Engineer: This site on a CBS domain-containing protein from the Terrabacteria group mixes hydrophobic side chains with charges of both signs. An antibody Fv has to cover the greasy parts while accommodating the charges beside them.

The target is: MNVLFKMIPKEKVVYIYDDSTIRQAMEKMEHYRYTIIPILNKEGEYVSSISEGDLLWYIKNKSDFNYKKAEQHYIYEVKKEKDIKSNGINTEMKDLIDTIENQNYVPIVDDRNIFIGIVTRKSVIQYLLQKR

The starting Fv is: VH: QVQLVQSGAEVKKPGASVKVSCKASGYTLESSIMHWVRQAPGQGLEWMGYILPYAGTTKYNEKFKGKATMTSDTSASTAYMELSSLRSDDTAVYYCARFELGDRENIYWGQGTTVTVSS VL: DIVMTQSPSTLSASVGDRVTITCKASQSIDEDVAWYQQKPGKAPKLLISDSDKLASGVPSRFSGSGSGTEFTLTISSLQPDDFATYFCQQFQSDAFTFGQGTKLEIK

The two are predicted to dock like this:
Amino acid sequence: MNVLFKMIPKEKVVYIYDDSTIRQAMEKMEHYRYTIIPILNKEGEYVSSISEGDLLWYIKNKSDFNYKKAEQHYIYEVKKEKDIKSNGINTEMKDLIDTIENQNYVPIVDDRNIFIGIVTRKSVIQYLLQKR
Amino acid sequence: QVQLVQSGAEVKKPGASVKVSCKASGYTLESSIMHWVRQAPGQGLEWMGYILPYAGTTKYNEKFKGKATMTSDTSASTAYMELSSLRSDDTAVYYCARFELGDRENIYWGQGTTVTVSS
Amino acid sequence: DIVMTQSPSTLSASVGDRVTITCKASQSIDEDVAWYQQKPGKAPKLLISDSDKLASGVPSRFSGSGSGTEFTLTISSLQPDDFATYFCQQFQSDAFTFGQGTKLEIK
Repeated sequence: MNVLFKMIPKEKVVYIYDDSTIRQAMEKMEHYRYTIIPILNKEGEYVSSISEGDLLWYIKNKSDFNYKKAEQHYIYEVKKEKDIKSNGINTEMKDLIDTIENQNYVPIVDDRNIFIGIVTRKSVIQYLLQKR
Repeated sequence: QVQLVQSGAEVKKPGASVKVSCKASGYTLESSIMHWVRQAPGQGLEWMGYILPYAGTTKYNEKFKGKATMTSDTSASTAYMELSSLRSDDTAVYYCARFELGDRENIYWGQGTTVTVSS
Repeated sequence: DIVMTQSPSTLSASVGDRVTITCKASQSIDEDVAWYQQKPGKAPKLLISDSDKLASGVPSRFSGSGSGTEFTLTISSLQPDDFATYFCQQFQSDAFTFGQGTKLEIK
């Protein structure tokens, strides 16, 4: 099955721009209770993903960081430990099995690297269980 | 309720162009995939390509590259398919079809637009 | 692209007959096939998804089967409303190709 039929479209995905502040990232992840979200550039291309763990370690490693300073720092300053790899539109759900072992979700991009949505680990597992 | 309403029938001369519209109601174009399908008289269905309006992403069947151009105007909830350099064998009914993205298998078809190309 | 080949191109049958239409894919597509019914002057109507899943509102006399490269649509007892053209379509690649169609005619 092509990923387009199991994909969560960009309009329904929580993401953040690479020039957003750390405070904006923390508030989005807290509000929607996400542990990892996609980062896009202003052109809508997929850049990377950022996790709560990435933010936690950034804050821990800054000796005088506090919540009020989160507005003064940007997510491009944060080291991202996990390499969340994207896949193209012409991807089959079964081809994501190995990827979801190491990633909570798979960003889906077109041939220009424009972010169009995600396939979740849950969606891949549910697809496989329905197939037998 | 989802509805796809296409522009009316067109009669064209060889060498002209035509632009078929497909207006969506009951849904927005923002989270959908829009297909275009051709059916020549007495013939089968031919997949022409798709557009993802919210991303501007297109894919064309190789047969229609250079012949068809798919665009959209999400503010008008309308997709477009333009045929250039019309020939008599471009005479067909042209359908738009919307597929719901995600876990649902909802398929909605426009009523079809007849394009006739004659000398 | 994945080529979908239907057989027969035309099928003549009578009311009450059992008919079978076959679709072959040029490569394995698992269960990623749908079947459509089309009547003259009308848009296609979805009958079967995922090889064997009956669409909502479709009569139970329609059934689908197959996996890999070969798929069938079966009508167990033809009704007058079933004389139409039938198409398969693959959904494994993002080049969503159709079979060429099977016209089911009254004998």

Analyst: Every structure and binding outcome here comes from computational prediction rather than measurement. Binder residues carry H: for the heavy chain or L: for the light chain, and unprefixed residues belong to the target. Numbering is sequential along each chain, not by an antibody scheme. Each variant is compared with the baseline, the best design so far.

Engineer: Take threonine in place of H:Glu30, which rests against the target's Glu11 from CDR-H1. Does that undermine what the starting design does well?

Analyst: No, it is predicted to build on it, and this becomes the baseline. H:Thr30 and its neighbour H:Ser31 both hydrogen-bond to Glu11, and H:Gly102 gains a backbone hydrogen bond with Leu4. The likely benefit is trading repulsion between carboxylates for a hydroxyl that can donate a hydrogen bond.

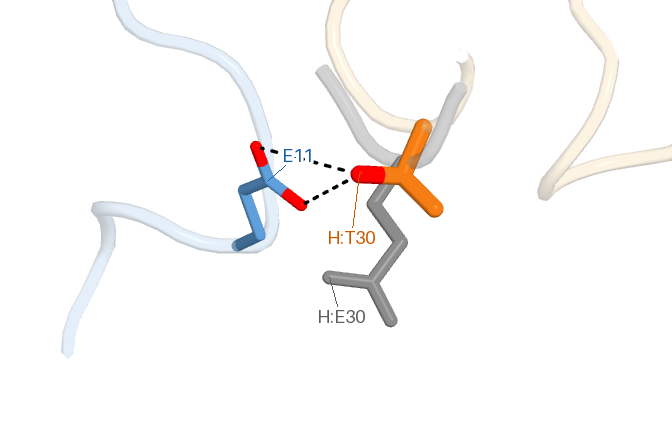
Threonine (orange) in place of H:Glu30 (gray), with the target's Glu11 in blue. Here and below, any dashes link polar atoms that lie close in one sampled model; some don't hold up in repeat predictions, and the text doesn't count them.

Engineer: H:Ser31 touches Pro9 as well as bonding to Glu11. Does asparagine in place of H:Ser31 weaken or strengthen binding?

Analyst: It weakens predicted binding, so serine stays. Asparagine only grazes Pro9, Glu11 and Lys12. This position's hydrogen bond disappears, as does the one between H:Gly102 and Leu4. The longer amide probably cannot reproduce the short hydroxyl's geometry.

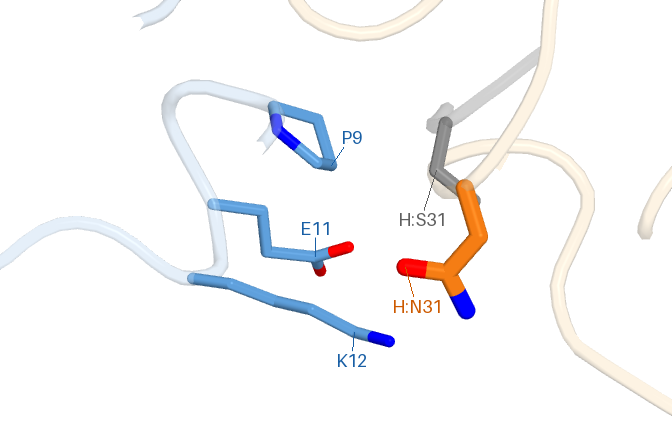
Asparagine in place of H:Ser31, with the target's Pro9, Glu11 and Lys12.

Engineer: In CDR-H3, H:Leu101 lies against Leu4, Met7 and Pro9. What does tryptophan in its place do to affinity?

Analyst: It reduces the expected affinity, and leucine is kept. Tryptophan retains Met7 and Pro9 but loses Leu4, while the backbone bond of H:Gly102 shifts from Leu4 to Phe5. The bulky ring seems to change how the loop sits.

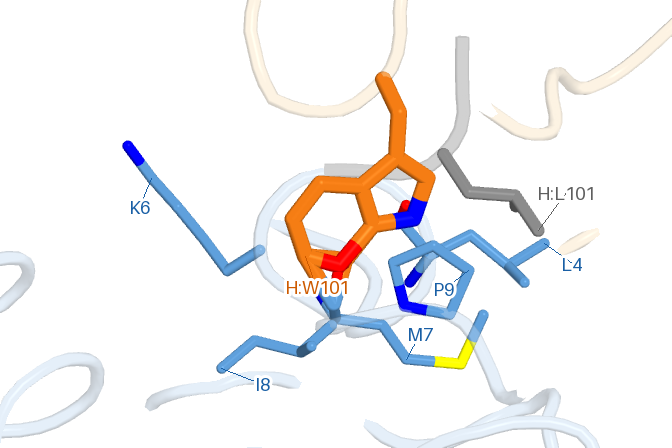
Tryptophan in place of H:Leu101, with target residues including Leu4, Met7 and Pro9.

Engineer: Evaluate valine in place of H:Tyr54, a CDR-H2 residue that contacts Lys10 and hydrogen-bonds to the backbone of Ile116.

Analyst: It probably outperforms the baseline, and it is carried forward. Valine gives up that hydrogen bond but packs against both Lys10 and Ile116, and H:Ala55 now reaches Ile114. H:Asp103 gains a backbone bond with Phe5, although H:Ser31 loses its bond to Glu11. A compact hydrophobic group may let the loop settle better against the isoleucines.

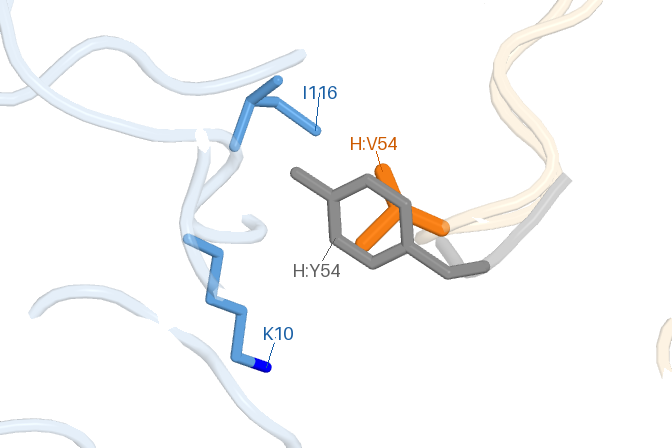
Valine in place of H:Tyr54, with the target's Lys10 and Ile116.

Engineer: H:Met34 in CDR-H1 makes no lasting contact with the target. Does serine in its place undermine the baseline?

Analyst: No, it keeps pace in the predictions, and the baseline is unchanged. Serine makes no consistent contact either. Elsewhere, H:Ser31 regains its bond to Glu11 and L:Asp30 loses a salt bridge to Lys131. The position appears to contribute little directly.

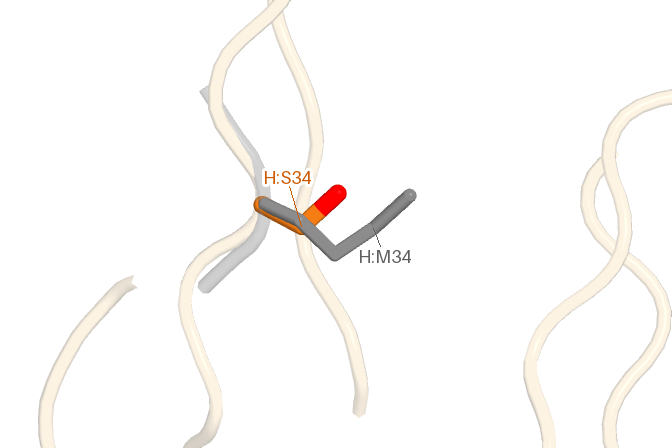
Serine in place of H:Met34, with no target residue near enough to show.

Engineer: H:Ala55 touches Ile114, and its backbone hydrogen-bonds to Arg112. Is binding weaker or stronger with leucine in place of H:Ala55?

Analyst: Much weaker, as modelled, so alanine stays. Leucine keeps those contacts and adds Ile116, but H:Val54 loses Ile116 and H:Asp103 loses its bond with Phe5. The larger side chain may crowd out its neighbour, so a new contact need not be a net gain.

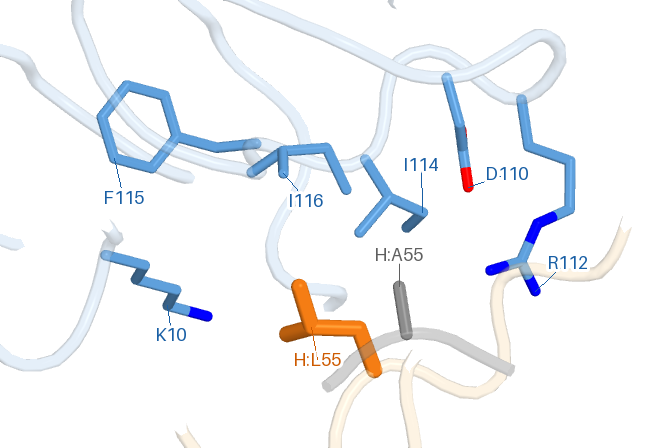
Leucine in place of H:Ala55, with target residues including Arg112, Ile114 and Ile116.

Engineer: H:Gly102 in CDR-H3 pairs its backbone with that of Leu4. What happens to affinity with methionine in place of H:Gly102?

Analyst: Predicted affinity falls sharply, and glycine is retained. Methionine reaches Ile8, Pro9 and Lys12, but the hydrogen bond with Leu4 is gone. That pairing may require the close approach or backbone angles that glycine allows.

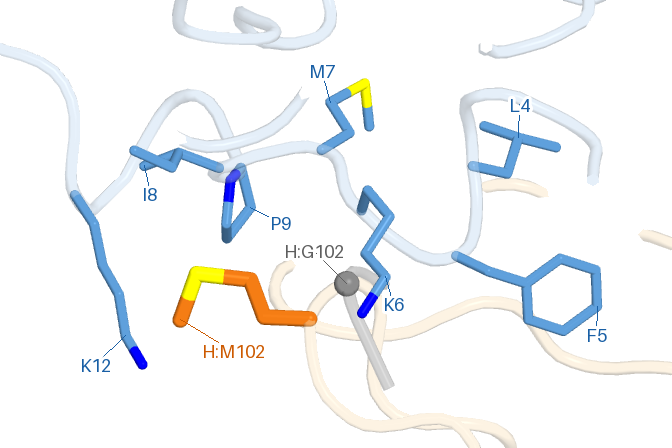
Methionine in place of H:Gly102, with target residues including Leu4, Ile8, Pro9 and Lys12.

Engineer: Further along that loop, H:Arg104 leans on Met1 and Phe5. How does phenylalanine in its place compare with the baseline?

Analyst: It probably matches it, so arginine remains. The ring touches Phe5 but not Met1. Elsewhere, H:Leu52 picks up Ile89 while H:Asp103 loses its backbone bond, among other shifts. The positive charge seems dispensable, and an aromatic ring brings no evident advantage.

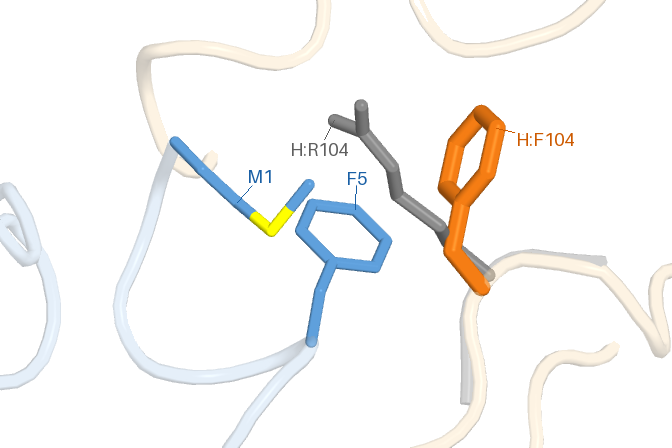
Phenylalanine in place of H:Arg104, with the target's Met1 and Phe5.

Engineer: In CDR-L3, L:Phe91 only brushes Met1, Asn2 and Phe5. Does leucine in place of L:Phe91 undercut what the baseline does well?

Analyst: No, the prediction improves, and this variant becomes the baseline. Leucine packs against Phe5, as H:Ile33 now does too, and H:Thr28 gains a hydrogen bond to Glu11. L:Asp32 loses its packing against Met1. The smaller, more flexible side chain plausibly fits around the target's ring better.

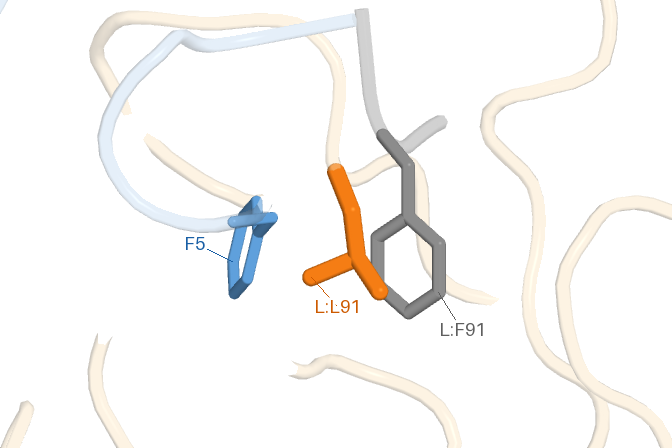
Leucine in place of L:Phe91, with the target's Phe5.

Engineer: H:Arg104 still contacts Met1 and Phe5. Does asparagine in its place weaken or strengthen binding?

Analyst: Neither; computed binding is steady, and the edit is not adopted. Asparagine keeps those contacts and hydrogen-bonds to Lys6, while the light chain gains bonds to Tyr127 and Asn2. The contacts don't explain why these additions bring no gain. As with phenylalanine, the position looks tolerant.

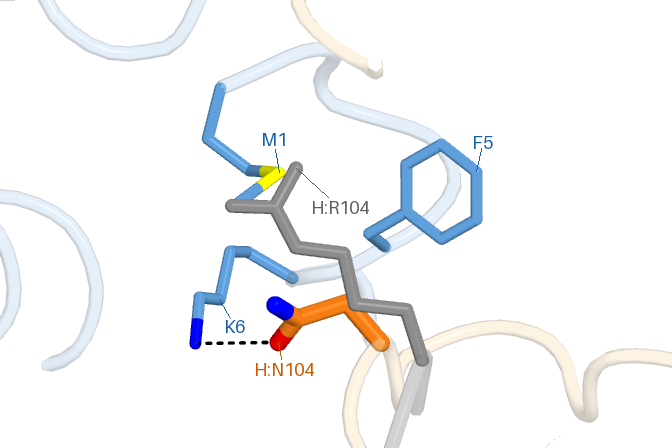
Asparagine in place of H:Arg104, with the target's Met1, Phe5 and Lys6.

Engineer: H:Asp103 meets Phe5 through a hydrogen bond between their backbones. What does serine in place of H:Asp103 do to affinity?

Analyst: It leaves predicted affinity about where it is, so aspartate stays. Serine makes the same bond, and no other contact changes. An interaction through the main chain presumably has little need of the carboxylate.

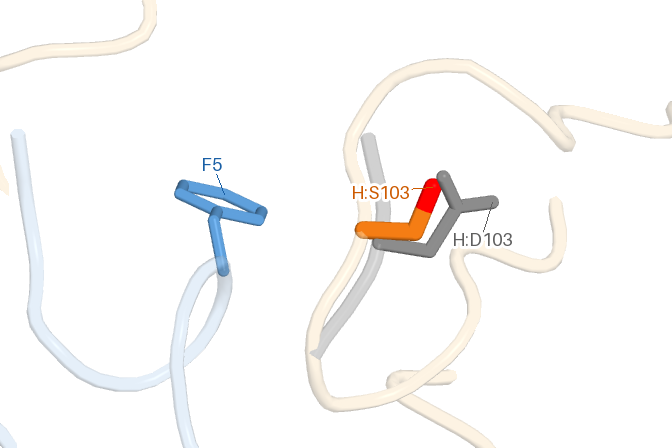
Serine in place of H:Asp103, with the target's Phe5.

Engineer: Assess leucine in place of H:Gly102, whose backbone is still bonded to Leu4.

Analyst: It probably underperforms the baseline by a wide margin and is set aside. Leucine contacts Lys6, but the backbone bond is lost, H:Leu101 comes off Leu4, and H:Ala55 comes off Ile114. As with methionine, side-chain packing apparently cannot replace the backbone pairing.

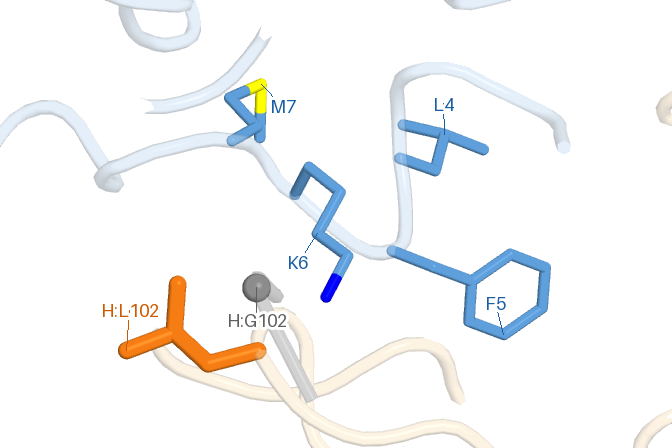
Leucine in place of H:Gly102, with the target's Leu4, Phe5, Lys6 and Met7.

Engineer: Does aspartate in place of H:Gly102, at that same contact with Leu4, undermine the baseline?

Analyst: Yes, severely in the predictions, so glycine stays. Aspartate merely skims the stretch from Leu4 to Met7, with no salt bridge to Lys6. The bond with Leu4 goes, along with that between H:Asp103 and Phe5. Flexible, branched and charged replacements all fare badly, which suggests that having a side chain here is itself the problem.

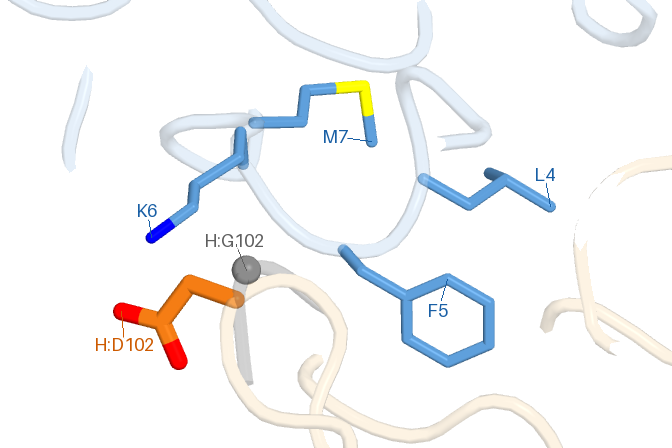
Aspartate in place of H:Gly102, with the target's Leu4, Phe5, Lys6 and Met7.

Engineer: L:Asp94 in CDR-L3 makes only glancing contact with Asn90. Does threonine in its place weaken or strengthen binding?

Analyst: It weakens modelled binding, and aspartate is kept. Threonine rests against Asn2, while H:Thr30 loses its bond to Glu11. L:Asp30 loses its salt bridge to Lys94, though it also escapes the like charge of Glu92. The cost may come from a shift in the whole pose, since the local contacts don't explain it.

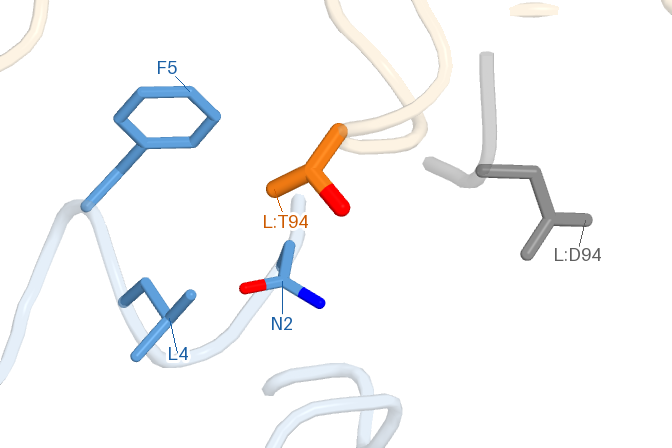
Threonine in place of L:Asp94, with the old binder overlaid on the new pose and the target's Asn2, Leu4 and Phe5 shown.

Engineer: Which design ranks highest overall?

Analyst: The one with threonine in place of H:Glu30, valine in place of H:Tyr54 and leucine in place of L:Phe91. It is predicted to bind far better than the start, and its interface is modelled with confidence.

Its sequence is: VH: QVQLVQSGAEVKKPGASVKVSCKASGYTLTSSIMHWVRQAPGQGLEWMGYILPVAGTTKYNEKFKGKATMTSDTSASTAYMELSSLRSDDTAVYYCARFELGDRENIYWGQGTTVTVSS VL: DIVMTQSPSTLSASVGDRVTITCKASQSIDEDVAWYQQKPGKAPKLLISDSDKLASGVPSRFSGSGSGTEFTLTISSLQPDDFATYFCQQLQSDAFTFGQGTKLEIK

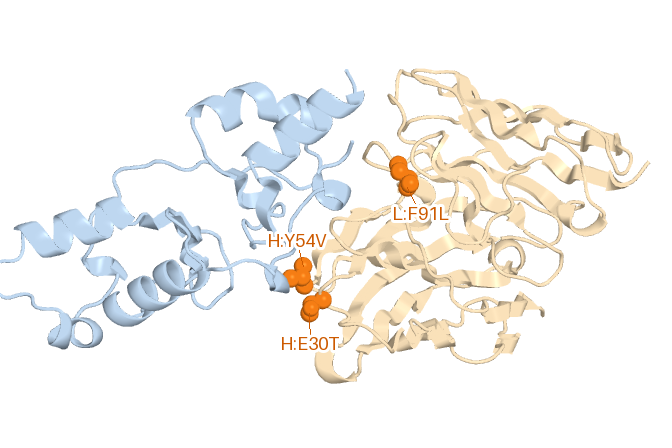
The final complex, with the target pale blue, the binder pale orange and the side chains that differ from the start as orange spheres.

Engineer: What does this target want from a binder?

Analyst: The predictions favor a CDR-H3 that lies backbone to backbone with Leu4 and Phe5, using glycine at H:102 and the main chain at H:103. Around it they favor hydrophobic packing, with H:Leu101 against Leu4, Met7, Pro9 and Ile116, and with H:Ile33, H:Phe99, L:Leu91 and L:Phe96 around Phe5. Near Ile114 and Ile116, they prefer compact side chains, valine at H:54 and alanine at H:55.

Beside Glu11, they favor small hydroxyl-bearing residues at H:30 and H:31. The best design also pairs H:Glu100 with Lys12, and L:Asp30 with Lys94 and Lys131, though no variant tests those residues directly. H:34, H:103 and H:104 tolerate the replacements tried.

The predictions disfavor replacing H:Gly102 or enlarging H:Ala55 to leucine most strongly. They also count against an acid at H:30, threonine at L:94, and the aromatic rings compared at H:54, H:101 and L:91, where smaller aliphatic side chains rank higher.